# Reading the Surface of a PadR Regulator, One Mutation at a Time

The surface covered by this binder ran from a helical stretch of the target, bearing a histidine, a tyrosine, a proline and an aspartate, across to strands and a loop rich in basic and polar side chains. The target was a PadR family transcriptional regulator from Halobacteria, possibly a single domain of it, and the starting design was a 93-residue minibinder.

Target sequence: MATFTGFQRDQLMVIAGLDNPSGQALKEDLEKEYDSEINHGRLYPNLDTLVYSGFVEKGTIDRRTNSHQITEEGRSALTDHLEWEQQYF

Starting binder sequence: SEAAEKFIEALYEIAEIARKAIKAQEEGDEDIEEVYLELKYGLEFVQDEYSGLLNALPDDEFEIFKKAQENTDKRNFKEALSALQKFIEILEQ

Co-folded model of the target and the binder:
Amino acid sequence: MATFTGFQRDQLMVIAGLDNPSGQALKEDLEKEYDSEINHGRLYPNLDTLVYSGFVEKGTIDRRTNSHQITEEGRSALTDHLEWEQQYF
Amino acid sequence: SEAAEKFIEALYEIAEIARKAIKAQEEGDEDIEEVYLELKYGLEFVQDEYSGLLNALPDDEFEIFKKAQENTDKRNFKEALSALQKFIEILEQ
């Protein structure tokens, strides 16, 4: 059974690499990689799934800005997926 | 400012979604869940997109925006719309 989708994996990867990003910061980095716009109707439902699954913890910074931090469970799941991918190259 | 005008425009669009949610809820419309999520994620989008403007507000004004989010989460769409309208009025003064 899949742990997360490809898009969710990409979100999780960017969140792990950026220090507690907002949804906007996450969106901007993904848009650079995809070279296309990402609709908030795609971004936020998938991000919410990662939060619900326990892979991302939602918080705040600067009083009122949403932030997203990868959890130990999320890092472990991402690492397991990357190890699976690595066996093919 | 141009950013404030765009924020207000976005909030008006979200207010229309709230009106749609109120109608769907009153009529028992099966698409209420889709409208609810559209409202919820629209508010999250503007919070992130316009966080600089939100961070500059006095606490009592930011609390009004937060009430719109809290009422949306509770599916109190009339109360969410009321909070949104009050918040827009504050930004327009």

The binder's second helix lay against the target's His40, Tyr44, Pro45 and Asp48 and reached Lys58, Thr65 and Asn66. The end of that helix, the following loop and the third helix gathered around the target's Arg63 and Arg64.

All structures and changes in binding described here came from computation, not measurement. Each mutation was made on the running best and compared with it.

## Trial 1: A3E

The A3E mutation was predicted to be neutral. Neither alanine nor glutamate at this site in the binder's first helix kept steady contact with the target, so the new charge had no evident partner. The starting design remained the running best.

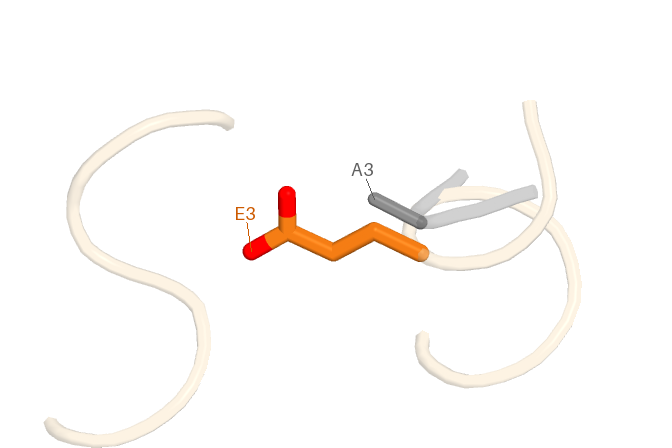
A3E in close-up, with the old side chain gray and the new one orange; target residues, blue in these views, are too distant to appear here. Here and below, any dashes link polar atoms that lie close in one sampled model; the text goes by what most predictions agree on, which may be fewer bonds.

## Trial 2: D48Q

D48Q was predicted to weaken binding sharply and was dropped. The binder's Asp48, in the second helix, had hydrogen-bonded to the target's Tyr44 and Asn66 while resting against that tyrosine. With glutamine, longer and uncharged, the complex could not be modelled reliably, suggesting that aspartate's reach or charge mattered.

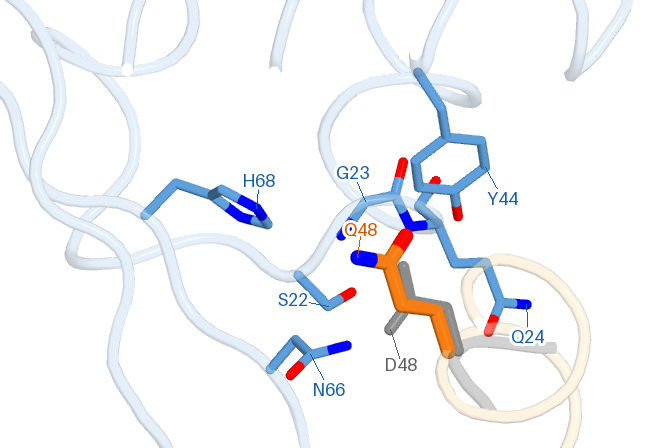
D48Q, laid onto the earlier pose, with the target's Ser22, Gly23, Gln24, Tyr44, Asn66 and His68.

## Trial 3: F62L

Predicted binding was greatly reduced by F62L, which was discarded. Phe62, in the binder's third helix, had lain against the target's Arg64, and the leucine variant found no dependable binding position. An aromatic face can pair favorably with arginine's positive charge, something leucine cannot offer.

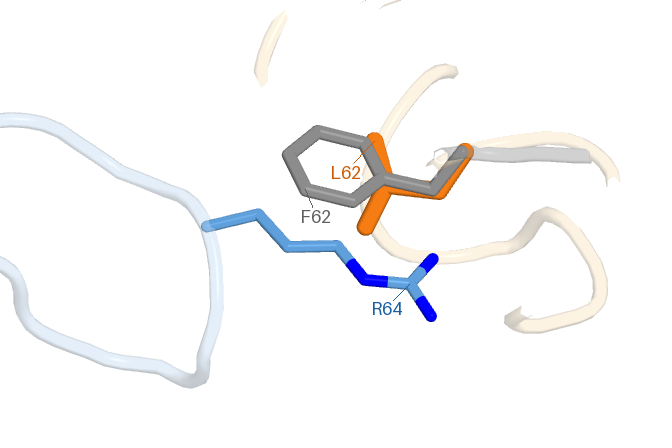
F62L, laid onto the earlier pose, beside the target's Arg64.

## Trial 4: D48K

D48K was predicted to be strongly deleterious and was not kept. Lysine replaced the binder's short, negative hydrogen-bond acceptor with a long, positive donor, and no trustworthy complex emerged. It probably could not reproduce aspartate's bonds to the target's Tyr44 and Asn66.

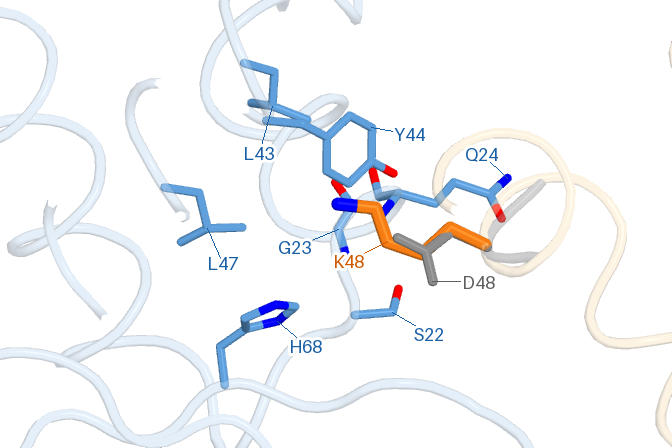
D48K, laid onto the earlier pose, with the target's Ser22, Gly23, Gln24, Leu43, Tyr44, Leu47 and His68.

## Trial 5: L57M

With L57M, predicted binding was essentially unchanged, so leucine stayed. This binder loop residue hydrogen-bonded to the target's Arg64 through its backbone both before and after. A main-chain bond can survive a side-chain swap, which likely explained the tolerance.

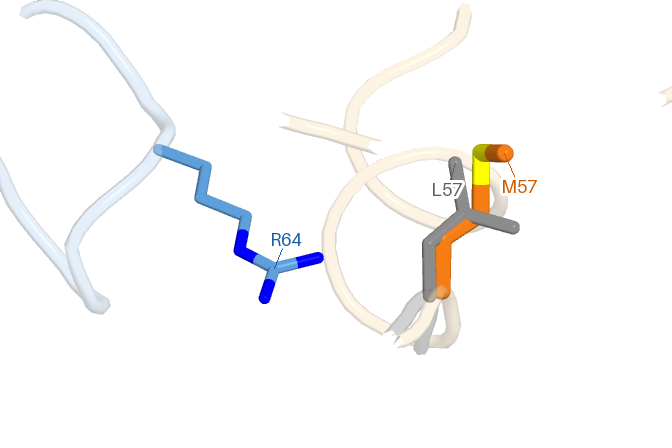
L57M beside the target's Arg64.

## Trial 6: Y41Q

Y41Q was predicted to impair binding severely and was set aside. Tyr41, in the binder's second helix, had nestled against the target's Tyr44, Pro45 and Asp48 and hydrogen-bonded to that aspartate. The glutamine variant could not be placed with confidence. Glutamine can donate hydrogen bonds, but presumably could not replace the ring's broad surface.

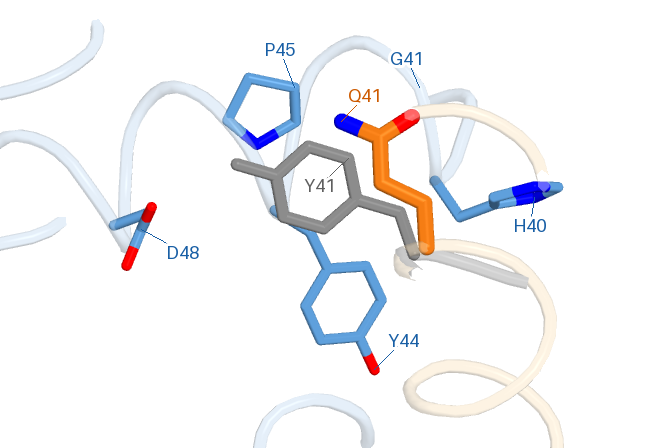
Y41Q, laid onto the earlier pose, with the target's His40, Gly41, Tyr44, Pro45 and Asp48.

## Trial 7: K40R

K40R was predicted to strengthen binding. Lys40, in the binder's second helix, had only grazed the target's Asp48, whereas arginine formed a salt bridge with it. The charge was the same, so the gain plausibly came from arginine's reach and its flat guanidinium group, well shaped to meet a carboxylate. This variant became the running best.

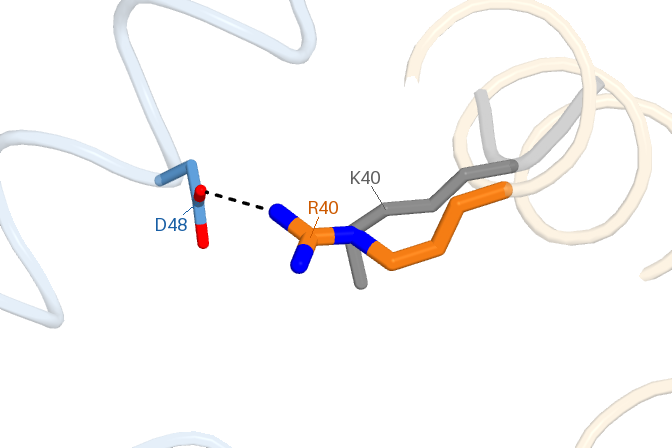
K40R beside the target's Asp48.

## Trial 8: F45Y

F45Y was predicted to be beneficial and was carried forward alongside Arg40. Both rings, projecting from the binder's second helix, sat against the target's His40 and Tyr44. The added hydroxyl may have suited these fairly polar neighbors, but no new hydrogen bond appeared, and the contacts left the gain unexplained.

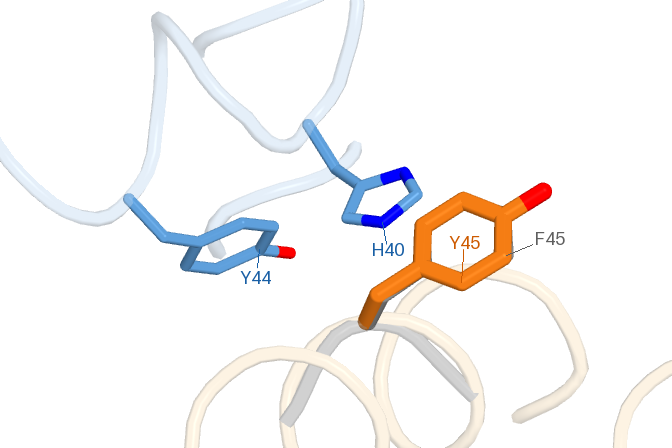
F45Y with the target's His40 and Tyr44.

## Trial 9: D59A

D59A was predicted to have little effect on binding and was not adopted. In the running best, Asp59 of the binder's third helix formed a salt bridge with the target's Arg64, which alanine merely brushed. The bridge apparently added little, perhaps because water competes well for surface charges.

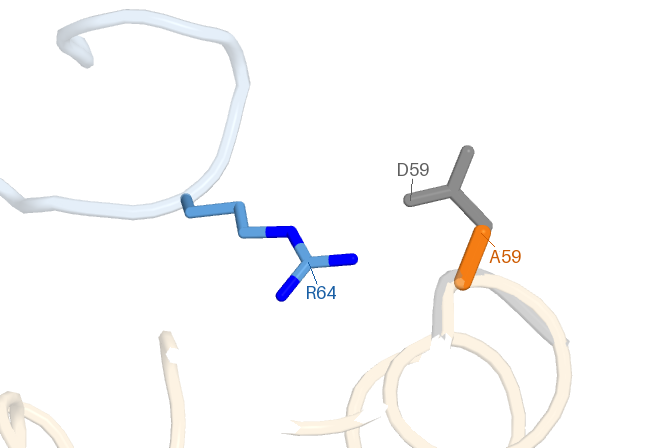
D59A beside the target's Arg64.

## Trial 10: Y41M

Predicted binding fell steeply with Y41M, and the binder kept its tyrosine. Methionine still touched the target's Tyr44 and Asp48, but lost the contact with Pro45 and the hydrogen bond to Asp48. A flexible hydrophobic chain seemed unable to stand in for a ring tipped with a hydroxyl.

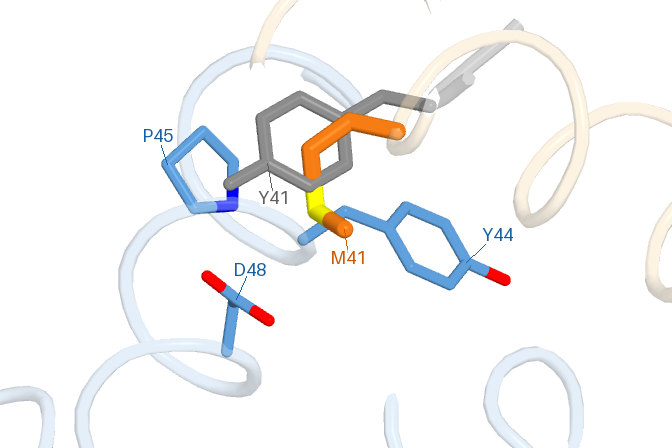
Y41M with the target's Tyr44, Pro45 and Asp48.

## Trial 11: P58V

P58V was predicted to weaken binding and was rejected. Proline and valine in this binder loop both made only glancing contact with the target's Arg64, and the variant even gained packing between the binder's Ser51 and the target's Thr65. The contacts did not account for the loss, though proline's rigidity may have helped shape the loop.

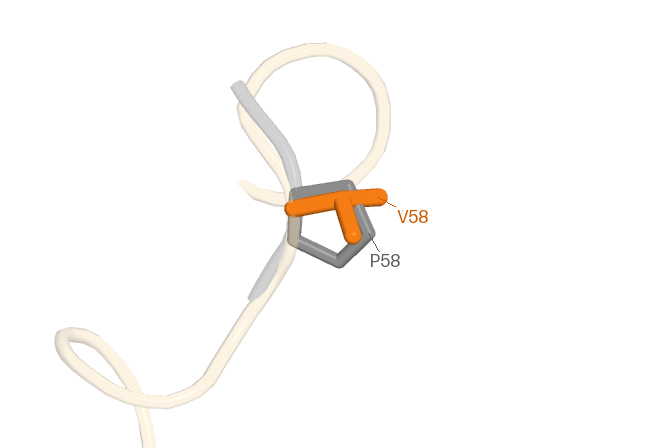
P58V, with no target residue near enough to be drawn.

## Trial 12: Y45S

Y45S was predicted to improve binding. Despite its small size, serine still touched the target's His40 and Tyr44, and the binder's Glu49 newly settled against the target's Gln24. Serine and tyrosine both carry a hydroxyl that the original phenylalanine lacked, so polarity may have helped, while shedding the ring may have let the helix seat differently. This variant, with Arg40 and Ser45, became the running best.

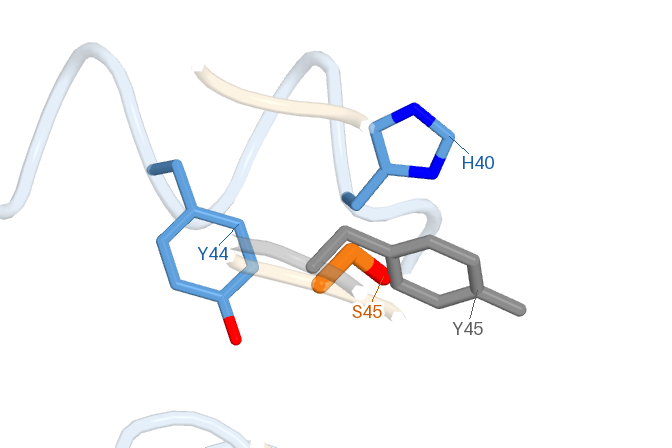
Y45S with the target's His40 and Tyr44.

## Trial 13: Y41K

Y41K was predicted to be highly deleterious and went no further. The binder's tyrosine had covered the target's Tyr44 and Pro45 and bonded to Asp48, while lysine yielded no reliable complex. A positive charge near the target's aspartate apparently could not make up for the missing ring and hydroxyl.

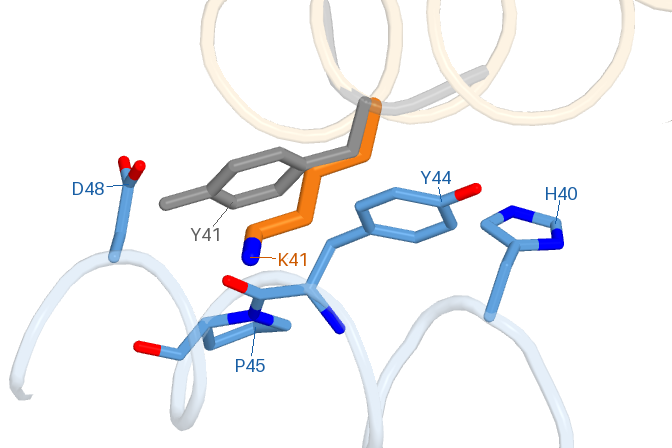
Y41K, laid onto the earlier pose, with the target's His40, Tyr44, Pro45 and Asp48.

## Trial 14: E44S

E44S was predicted to weaken binding drastically, so glutamate was retained. Glu44, in the binder's second helix, had leaned on the target's Tyr44 and formed a salt bridge with Lys58. Serine, short and neutral, was probably unable to do either job, and the variant's placement on the target was uncertain.

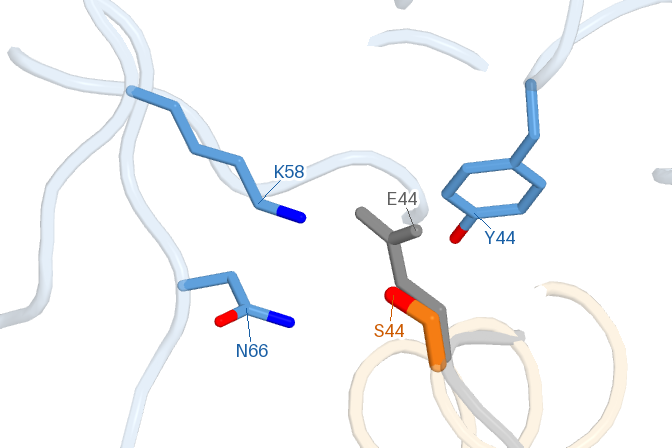
E44S, laid onto the earlier pose, with the target's Tyr44, Lys58 and Asn66.

## Trial 15: D48N

Predicted binding was sharply reduced by D48N, which was left behind. By now the binder's Asp48 hydrogen-bonded to the target's Gly23 backbone as well as Tyr44 and Asn66, and touched Gln24. Asparagine is nearly the same size, yet gave no convincing bound arrangement. Together with the glutamine and lysine results, this pointed to a need for the carboxylate itself.

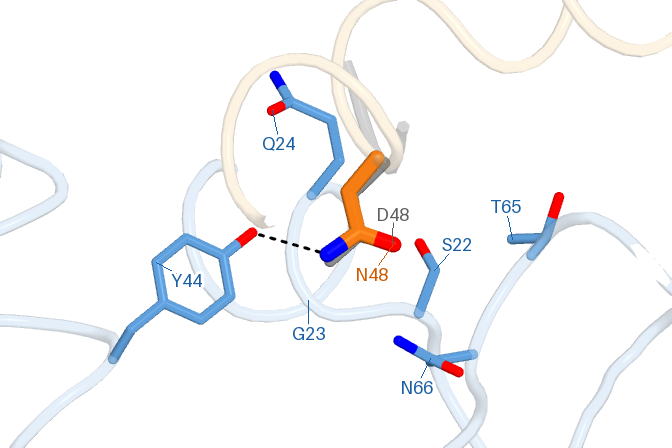
D48N with the target's Ser22, Gly23, Gln24, Tyr44, Thr65 and Asn66.

## Trial 16: G28E

G28E was predicted to be neutral, leaving the running best in place. This binder loop position made no lasting contact with the target as either glycine or glutamate, consistent with its lying outside the interface.

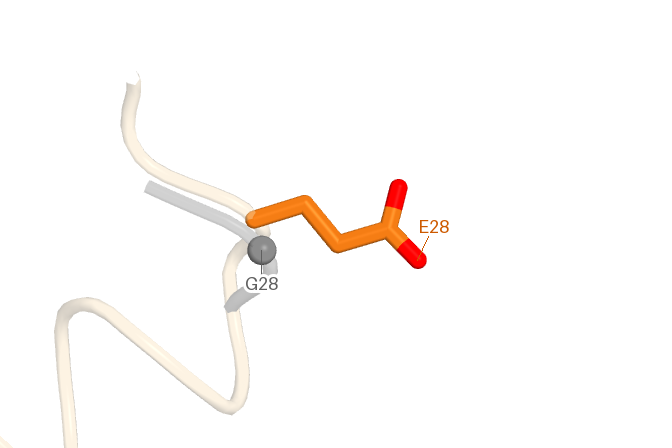
G28E, with no target residue close enough to appear.

## Trial 17: E44Y

E44Y was predicted to impair binding greatly and was not taken up. The binder's new tyrosine lay against the target's Tyr44, Lys58 and Asn66 and hydrogen-bonded to His68, but the salt bridge with Lys58 was gone.

Other contacts shifted too. The binder's Asp48 and Ser51 gained packing against the target's Tyr44 and Thr65, respectively. The binder's Asp48 and Glu49 lost touch with the target's Gln24, and the binder's Asn55 lost its backbone bond to the target's Arg64. Since both serine and tyrosine fared badly, the missing negative charge was a likely common cause.

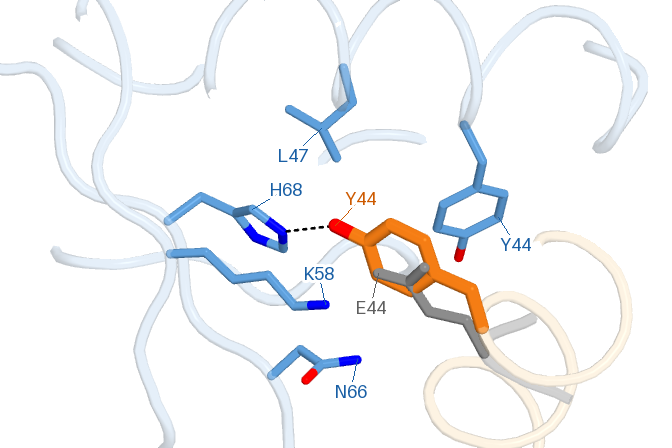
E44Y with the target's Tyr44, Leu47, Lys58, Asn66 and His68.

## Trial 18: F62M

F62M was predicted to be strongly deleterious, and phenylalanine stayed. Methionine still rested on the target's Arg64, while the binder's Glu44 came close to the like-charged Asp48 of the target. That repulsion may have contributed, but the similar outcome with leucine suggested that the aromatic ring mattered.

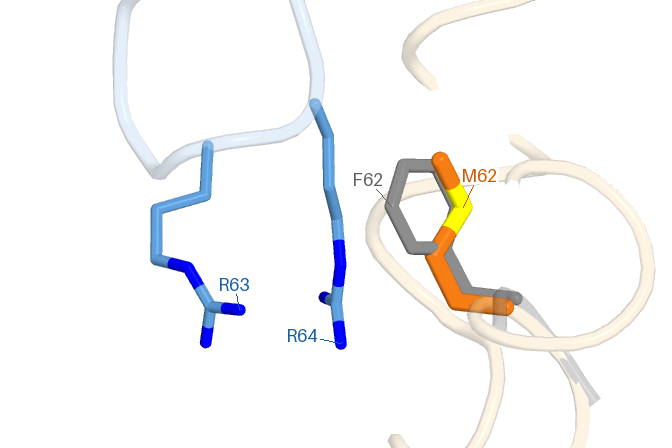
F62M with the target's Arg63 and Arg64.

## The final design

The best design overall came from trial 12 and differed from the start by K40R and F45S, the latter reached by way of tyrosine. Its predicted binding was far better than the starting design's, and its interface was modelled with confidence.

Final binder sequence: SEAAEKFIEALYEIAEIARKAIKAQEEGDEDIEEVYLELRYGLESVQDEYSGLLNALPDDEFEIFKKAQENTDKRNFKEALSALQKFIEILEQ

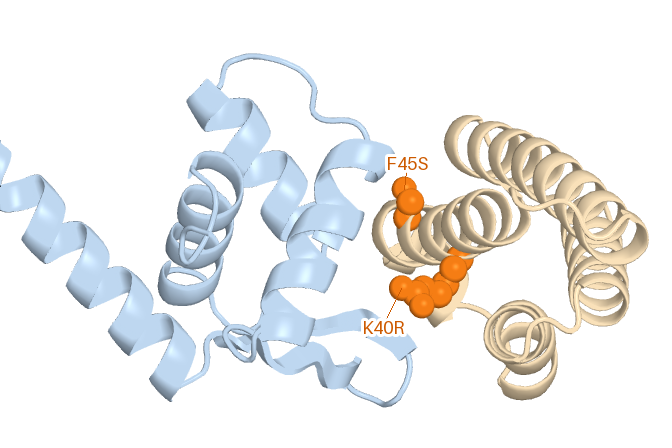
The whole final complex, with the target pale blue, the binder pale orange and the side chains that differ from the start as orange spheres.

## What this target wants from a binder

The predictions favored a second helix built around the binder's Tyr41, Glu44 and Asp48. Position 41 wanted a hydroxyl-bearing ring to cover the target's Tyr44 and Pro45 and bond to its Asp48. Position 44 wanted an acid reaching the target's Lys58, and position 48 a short carboxylate among the target's Gly23, Tyr44 and Asn66. Nearby, the binder did best with arginine at 40, facing the target's Asp48, and small, polar serine at 45.

Around the target's Arg64, the predictions favored aromatic Phe62 and loop residue Pro58 on the binder. Backbone bonds from the binder's Leu54, Asn55 and Leu57 also held that arginine, and the binder's Gln47 bonded to its backbone and to the target's Asn66, though of these only Leu57 was varied. Binder positions 3, 28, 57 and 59 tolerated the substitutions tried.

The changes to avoid, according to the predictions, were removing the rings at binder positions 41 and 62, neutralizing or reversing the charge at 48, losing the acid at 44, and replacing Pro58 with valine. Even a near look-alike, or a side chain that made new contacts, could leave predicted binding far weaker.